Researcher: The target is a DNA-binding protein, or possibly one domain of it, and the binder is an antibody Fv.

Target sequence: MKHDNDNGPRLLGRREAAAYCGIAESTFSMWVATMKMPRPIAGTRKWDKRAIDSRLDELSGLGTNDNEDPYEKWMRENAGSA

Starting design: VH: EVQLVQSGAEVKKPGESLKISCKGSGYTFISYNIGWVRQMPGKGLEWMGIIDPDDSETRYSPSFQGQVTISADKSITTAYLQWSSLKASDTAMYYCARGAGIKGKLELYWGQGTLVTVSS VL: DIVMTQTPLSSPVTLGQPASISCRSSQSVNFLRGYDDLSWLQQRPGQPPRLLIYKASNRASGVPDRFSGSGAGTDFTLKISRVEAEDVGVYYCMQTGQLPFTFGGGTKVEIK

Computed backbone of the complex, before any changes:
């Protein structure tokens, strides 16, 4: 039987969610509070990685798109933000 | 339908304590932050702070830090704004609001307001 | 804190004529290209505020198309193309780019 944690967890704590996005925890927290990121799953203080991805897809659509992955384009343009 | 229903008007004296309420209905209460906004008589709007009702994590505007307490009781879907010792300058209308960014849209719902009058 | 400055303080307007309200922020409220964390609120006499415009130019649900928002970065404008009696009230800009959220001082629109 395959171990479920081989692919990494789908539910992320705040530190893990920020790291997944490649940003500081304080930046991630500010984006949640200003409604740019999803809120954590009620009752858990964990973020669904799929919800984060869906939100990033929405934000990347605002930046236009070519052949480049919209997430990678957005991350490149916003790297180093604190 | 989303509703925020606030407690009734209050008339208080300086030095008294007060806790006003904001009851949310028509949505999953712990899934959204609740904010509080002050409007002094004849003046503009001032953001006081927000609370995450799921874990009670709270953030205050610097102007209100230490001046009020924001809290929530998720079992009765209610947020609170509280003073330990009212001042005459606390006389104002107080609104609660729920905001959400969903699929690129901003939704913003307001309570009807609670008038607090503090006078000798 | 981001300071939001509105002009004018009062805008008396003849019924059916346009109104224009300016809002400036002390620092950029741009999040991404085409995404400015700037909203406009309307407060009719005796009522709580109501969202009119979000992300600088997007009308909230149920808001008539005579209301339009424009601008980016630090300079924003709300326009009412044809003022009606029900448009009387105070209008606020609000930034939601960072905490604390902050409002402009308000602009009173009234029929002269």
């Amino acid at each position: 039987m395959k171990h479920d944690n081989d692919n990494g967890p789908r539910l992320l704590g705040r530190r893990e969610a920020a790291a997944y996005c490649g940003i500081a925890e304080s930046t991630f927290s500010m984006w949640v509070a200003t409604m740019k990121m999803p809120r954590p799953i009620a009752g858990t203080r964990k973020w669904d990685k799929r919800a984060i991805d869906s939100r990033l897809d929405e934000l990347s659509g605002l930046g236009t798109n070519d052949n480049e992955d919209p997430y990678e384009k957005w991350m490149r343009e916003n790297a180093g933000s604190a | 339908e989303v509703q925020l229903v606030q407690s009734g008007a209050e008339v208080k004296k300086p030095g008294e304590s007060l806790k006003i309420s904001c009851k949310g209905s028509g949505y999953t209460f712990i899934s959204y932050n609740i904010g509080w906004v002050r409007q002094m008589p004849g003046k503009g709007l001032e953001w006081m702070g927000i609370i995450d009702p799921d874990d009670s994590e709270t953030r205050y505007s610097p102007s209100f830090q230490g001046q009020v307490t924001i809290s929530a009781d998720k079992s009765i879907t209610t947020a609170y704004l509280q003073w330990s010792s009212l001042k005459a300058s606390d006389t104002a209308m107080y609104y609660c609001a729920r905001g959400a960014g969903i699929k690129g849209k901003l939704e913003l719902y307001w309570g009807q307001g609670t008038l607090v009058t503090v006078s000798s | 804190d981001i300071v939001m400055t509105q002009t004018p303080l009062s805008s008396p307007v003849t019924l059916g004529q346009p109104a224009s309200i300016s809002c400036r922020s002390s620092q950029s409220v741009n999040f991404l290209r085409g995404y400015d964390d700037l909203s406009w609120l309307q407060q009719r006499p005796g009522q709580p505020p109501r969202l009119l415009i979000y992300k600088a130019s997007n009308r909230a649900s149920g808001v008539p198309d005579r209301f339009s928002g424009s601008g980016a970065g630090t300079d924003f404008t709300l326009k009412i193309s044809r003022v009606e009696a029900e448009d009387v009230g105070v209008y606020y800009c609000m930034q939601t780019g960072q905490l604390p959220f902050t409002f402009g001082g308000g602009t009173k629109v009234e029929i002269k």

Where does the antibody sit?

Modeller: It covers helical parts of the target around Trp31 and Thr34 and around Arg55 and Leu59, along with loop residues from Met35 to Thr44. Every structure and binding outcome here is computed rather than measured. Numbering is sequential along each chain, and antibody residues are always marked heavy or light.

Researcher: The starting design is the current lead. What does light threonine 96 to histidine do in CDR-L3?

Modeller: It is predicted to impair binding. The threonine only grazes target Thr34 and Lys36, and the mutant cannot be placed confidently on the target. The larger ring may not fit there.

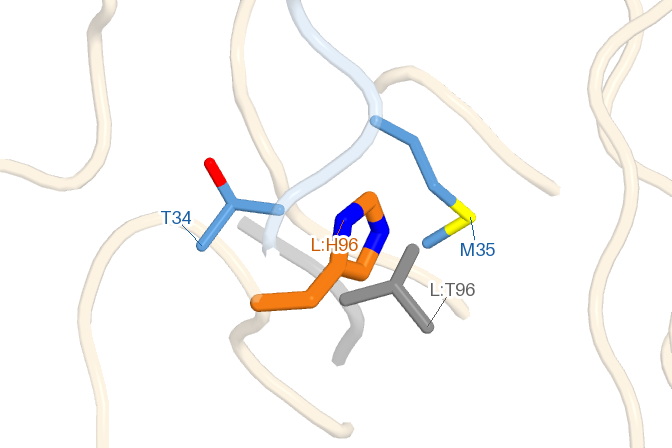
Light threonine 96 to histidine, with the old side chain gray, the new one orange, and target Thr34 and Met35 blue. Here and below, any dashes link polar atoms that lie close in one sampled model; the text follows the consensus of the predictions, so the two can differ.

Researcher: And light phenylalanine 31 to glutamine, in CDR-L1?

Modeller: Predicted binding is greatly impaired. The phenylalanine rests against target Trp31, Lys36 and Leu59, and with glutamine no reliable pose emerges. A polar amide is probably a poor substitute for a ring on this largely hydrophobic patch.

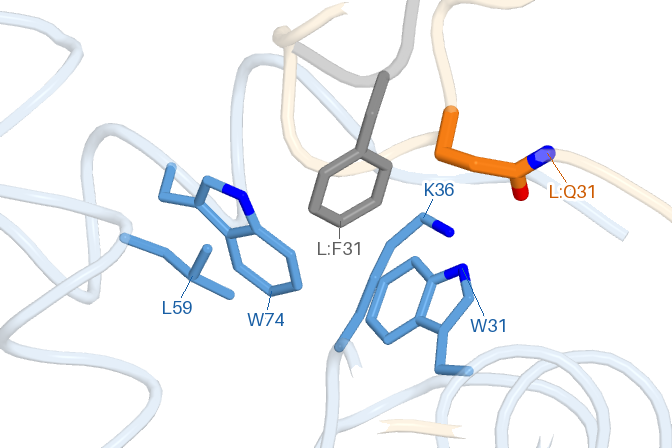
Light phenylalanine 31 to glutamine, overlaid on the earlier pose, with target Trp31, Lys36, Leu59 and Trp74.

Researcher: What about heavy serine 31 to tyrosine together with heavy aspartate 55 to arginine?

Modeller: The pair is predicted to impair binding severely. In CDR-H1 the serine makes a backbone hydrogen bond to target Arg39, and in CDR-H2 the aspartate forms a salt bridge with target Arg45. The mutant's placement is uncertain. Repulsion between arginines is plausible, but so is crowding by the tyrosine, and the two effects cannot be separated.

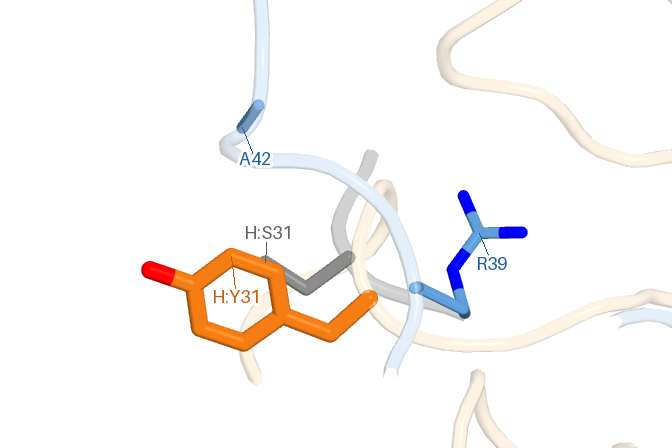
Heavy serine 31 to tyrosine, overlaid on the earlier pose, with target Arg39 and Ala42.

Researcher: How does heavy proline 53 to tryptophan fare?

Modeller: This edit is expected to impair binding. The CDR-H2 proline just brushes target Arg39, but its neighbour, heavy Asp52, forms salt bridges with target Arg39 and Arg45. A bulky indole might disturb them, though the mutant gives no dependable pose to check.

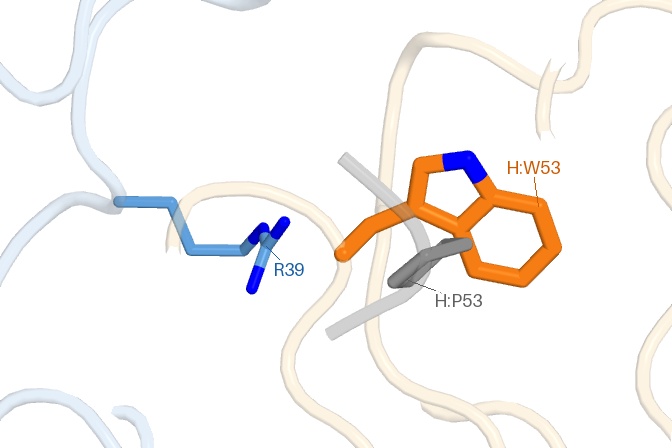
Heavy proline 53 to tryptophan, overlaid on the earlier pose, with target Arg39.

Researcher: In the same loop, heavy arginine 59 to asparagine?

Modeller: Modelled binding is impaired. The arginine has only marginal contact with target Ser29 and Ala33, and the mutant lacks a trustworthy pose, so the contacts do not explain the loss.

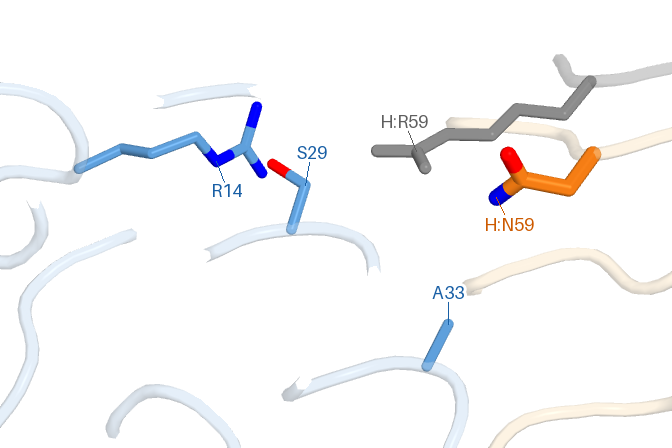
Heavy arginine 59 to asparagine, with target Arg14, Ser29 and Ala33.

Researcher: What happens with light aspartate 37 to serine?

Modeller: It is predicted to impair binding sharply. This CDR-L1 aspartate forms a salt bridge with target Lys36, which a short, neutral serine cannot do. No convincing pose remains, suggesting that the charge pair helps anchor the antibody.

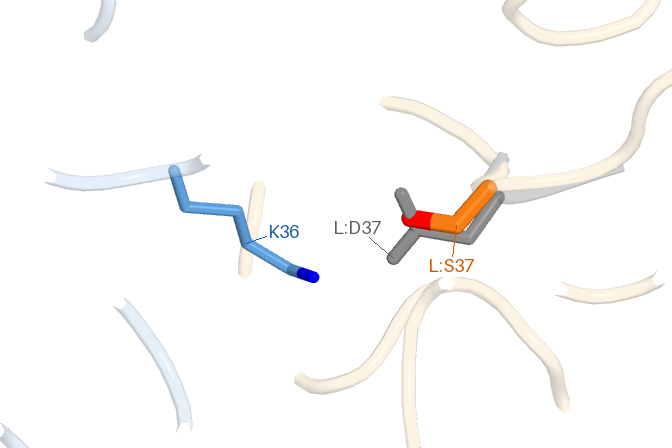
Light aspartate 37 to serine, overlaid on the earlier pose, with target Lys36.

Researcher: Take heavy proline 53 to glutamate with light glycine 97 to alanine.

Modeller: Predicted binding is about the same, so neither edit is kept. The glutamate finds no lasting contact. In CDR-L3, where the glycine skims target Thr34 and Lys36, the alanine makes a backbone hydrogen bond to that lysine.

The pose also shifts. Heavy Asn33, heavy Arg59 and light Leu32 gain packing against target Arg39, Ala33 and Trp31, respectively. Meanwhile heavy Ile30 loses its backbone hydrogen bond to target Arg39, heavy Asp54 its packing with target Ala42, and heavy Glu57 its salt bridge with target Arg14. The gains and losses may cancel.

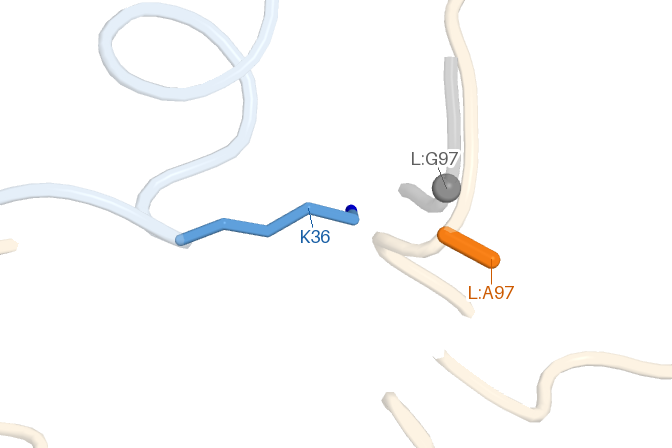
Light glycine 97 to alanine, with target Lys36.

Researcher: And heavy serine 31 to glutamate with light arginine 33 to glycine?

Modeller: Together they are predicted to improve binding, and this mutant becomes the current lead. The glutamate keeps the serine's backbone hydrogen bond to target Arg39, while light position 33, in CDR-L1, has no stable contact before or after. Elsewhere, heavy Arg59 settles against target Ala33, light Leu32 against target Trp31, and light Leu99 against target Thr34. Both edits make the antibody less positive, which may suit this site's basic residues, but neither can take the credit alone.

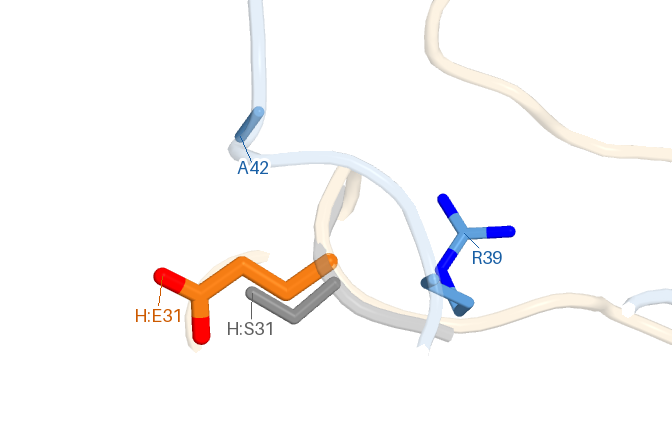
Heavy serine 31 to glutamate, with target Arg39 and Ala42.

Researcher: What does heavy tyrosine 32 to glutamine do?

Modeller: It improves predicted binding and is carried forward. Either residue at this CDR-H1 position makes only glancing contact with target Arg39, so the contacts leave the gain unexplained.

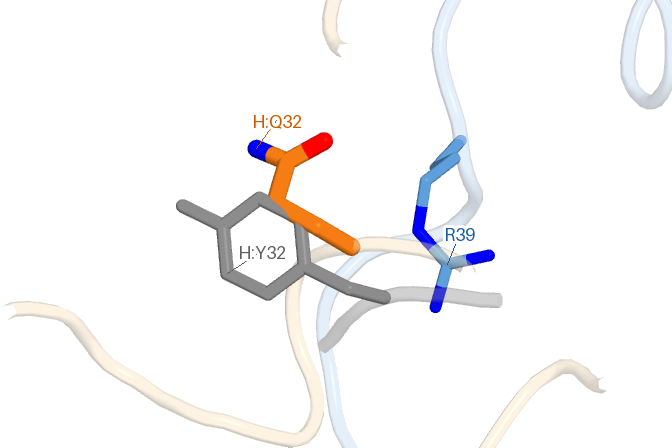
Heavy tyrosine 32 to glutamine, with target Arg39.

Researcher: In CDR-H3, heavy glycine 101 to methionine?

Modeller: Binding is predicted to improve, and the edit joins the current lead. The glycine makes a backbone hydrogen bond to target Arg55. Methionine keeps that bond and also lies against the arginine. Its flexible, nonpolar side chain probably buries surface that glycine leaves exposed.

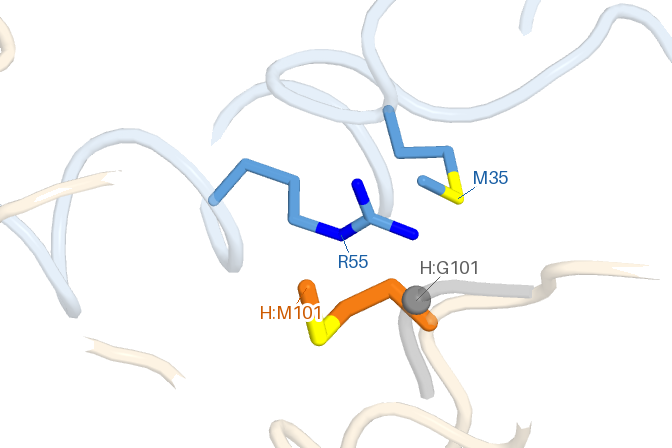
Heavy glycine 101 to methionine, with target Met35 and Arg55.

Researcher: How about light lysine 55 to asparagine, in CDR-L2?

Modeller: That is predicted to impair binding. The lysine forms a salt bridge with target Glu58, whereas the shorter, uncharged asparagine holds no steady contact. Heavy Met101 also loses its backbone hydrogen bond to target Arg55, so the bridge may help position the antibody along this helix.

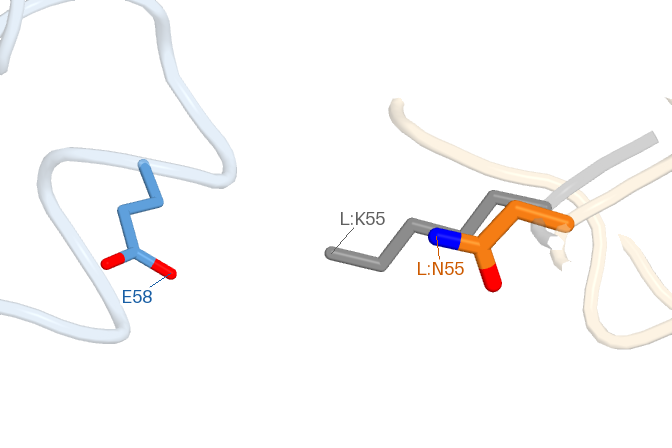
Light lysine 55 to asparagine, with target Glu58.

Researcher: And heavy glycine 99 to asparagine?

Modeller: Computed binding is essentially unchanged, and the current lead stays. Like the glycine, the asparagine in CDR-H3 scarcely reaches target Met35, so the added side chain appears to contribute little.

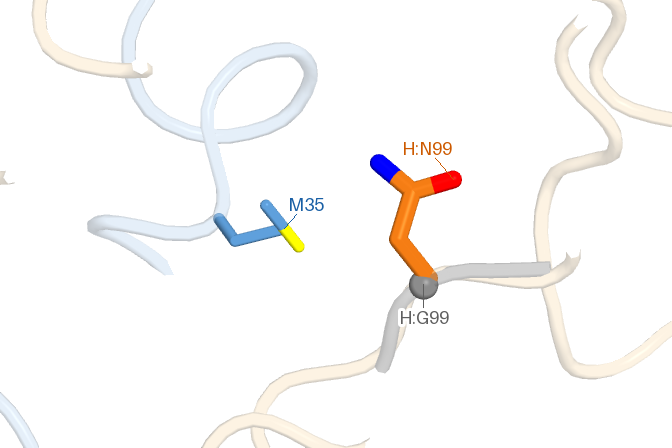
Heavy glycine 99 to asparagine, with target Met35.

Researcher: What of light glycine 34 to arginine with light glycine 97 to leucine?

Modeller: The combination is expected to impair binding. In CDR-L1 the glycine hardly meets target Leu59, while the arginine presses against it and hydrogen-bonds to its backbone. Light position 97 keeps its backbone hydrogen bond to target Lys36. However, light Leu32 loses its packing with target Leu59, and heavy Met101 loses both its bond and its packing with target Arg55. The new contacts seem to cost more than they bring, though either edit could be responsible.

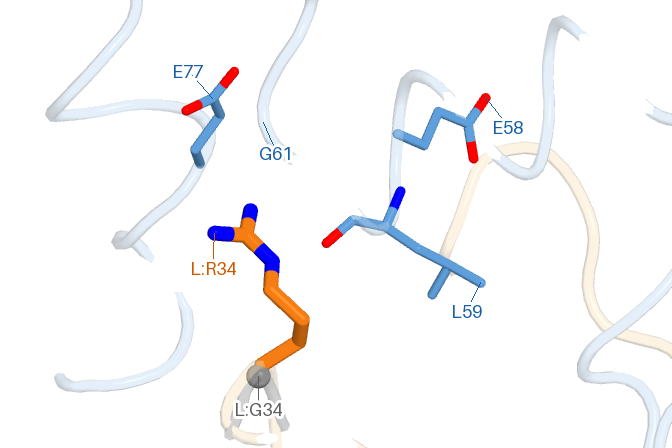
Light glycine 34 to arginine, with the old binder overlaid on the new pose, beside target Glu58, Leu59, Gly61 and Glu77.

Researcher: What follows from light phenylalanine 31 to tyrosine plus light phenylalanine 101 to tyrosine?

Modeller: They are predicted to impair binding greatly. Both rings keep their partners: target Trp31, Lys36 and Leu59 for the first, and target Thr34 for the second, in CDR-L3. Heavy Met101 no longer packs against target Arg55, but that hardly explains so large a drop. Burying a hydroxyl without a hydrogen-bond partner could be costly at either position.

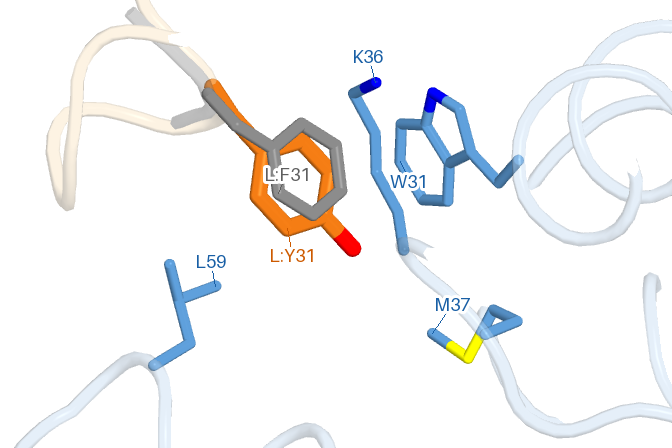
Light phenylalanine 31 to tyrosine, with target Trp31, Lys36, Met37 and Leu59.

Researcher: And light phenylalanine 31 to valine, alone?

Modeller: Modelled binding is strongly impaired. Valine still meets target Lys36 and Leu59 but loses target Trp31, and light Leu32 stops packing against target Leu59. Taken with the glutamine mutant, this suggests that the position needs the ring's reach as well as its nonpolar character.

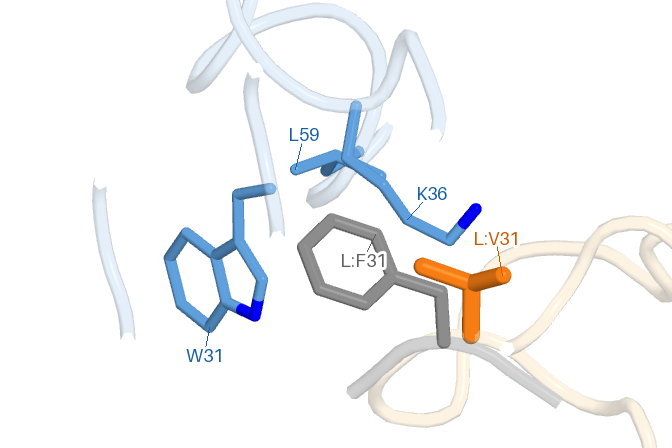
Light phenylalanine 31 to valine, with target Trp31, Lys36 and Leu59.

Researcher: How does heavy isoleucine 50 to valine fare with heavy glycine 99 to tryptophan?

Modeller: Predicted binding stays about level, and neither edit is kept. In CDR-H2, valine gives up the isoleucine's faint contact with target Ala33. The tryptophan packs against target Met35, which the glycine only grazes, and light Thr96 and light Phe101 now meet it too. The added packing brings no evident net benefit.

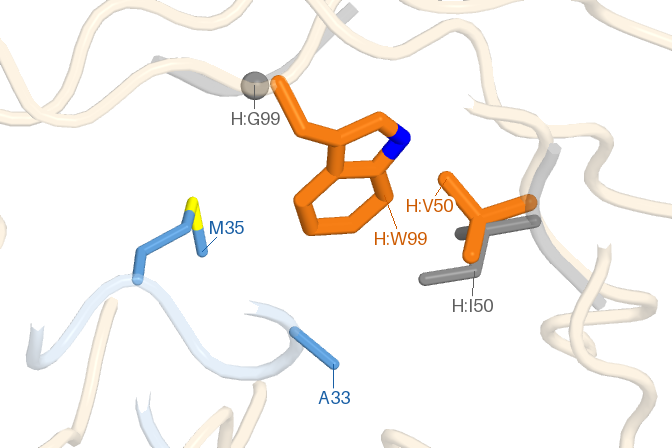
Heavy glycine 99 to tryptophan and heavy isoleucine 50 to valine, with target Ala33 and Met35.

Researcher: What about heavy isoleucine 30 to glutamate, in CDR-H1?

Modeller: It is predicted to leave binding much as it is, so the isoleucine stays. The backbone hydrogen bond to target Arg39 survives while packing with target Ala42 disappears. That packing may matter little, or the negative charge may make up for it.

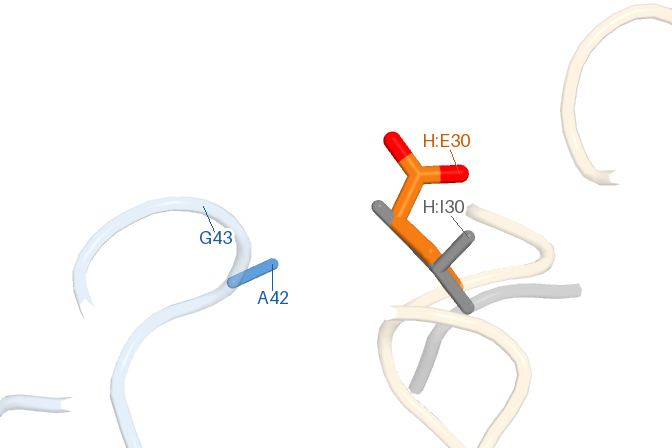
Heavy isoleucine 30 to glutamate, with target Ala42 and Gly43.

Researcher: Which design ranks highest overall?

Modeller: The current lead, carrying heavy serine 31 to glutamate, heavy tyrosine 32 to glutamine, heavy glycine 101 to methionine and light arginine 33 to glycine. It is predicted to bind far better than the starting design, with moderate confidence in the modelled interface.

Its sequence is: VH: EVQLVQSGAEVKKPGESLKISCKGSGYTFIEQNIGWVRQMPGKGLEWMGIIDPDDSETRYSPSFQGQVTISADKSITTAYLQWSSLKASDTAMYYCARGAMIKGKLELYWGQGTLVTVSS VL: DIVMTQTPLSSPVTLGQPASISCRSSQSVNFLGGYDDLSWLQQRPGQPPRLLIYKASNRASGVPDRFSGSGAGTDFTLKISRVEAEDVGVYYCMQTGQLPFTFGGGTKVEIK

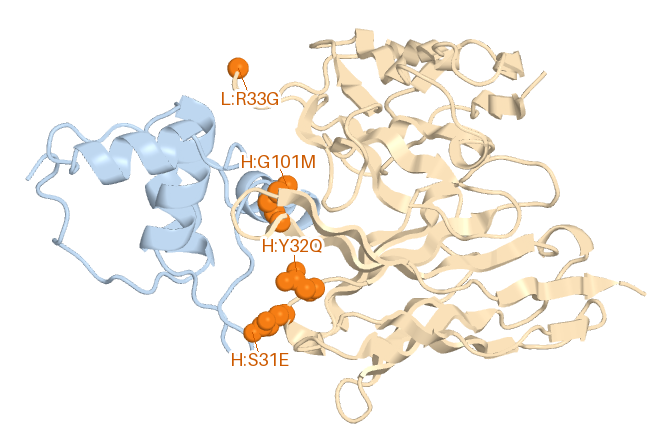
The whole final complex, with the target pale blue, the binder pale orange, and side chains that differ from the start as orange spheres.

Researcher: So what does this target want from a binder?

Modeller: The predictions favor phenylalanine at light position 31, against target Trp31, Lys36 and Leu59, with light Leu32 and light Tyr35 packing alongside. They also favor complementary charges: light Asp37 for target Lys36, and light Lys55 for target Glu58. Nonpolar light Leu99, light Phe101 and heavy Leu106 cover target Met30, Thr34 and Met35 between them.

On the heavy chain, methionine at position 101 is favored against target Arg55, as is keeping heavy Arg59 beside target Ala33. Target Arg39 takes backbone hydrogen bonds from heavy Ile30 and heavy Glu31, a hydrogen bond from heavy Asn33 and a salt bridge from heavy Asp52. Heavy Glu31 is supported only jointly with light Gly33, and heavy Gln32 is preferred without a clear structural reason.

The predictions argue against a small or polar residue at light position 31, removing either light-chain salt bridge, histidine at light position 96 and tryptophan at heavy position 53. They also give no reason to add bulk just to gain contacts, especially where it displaces those already there.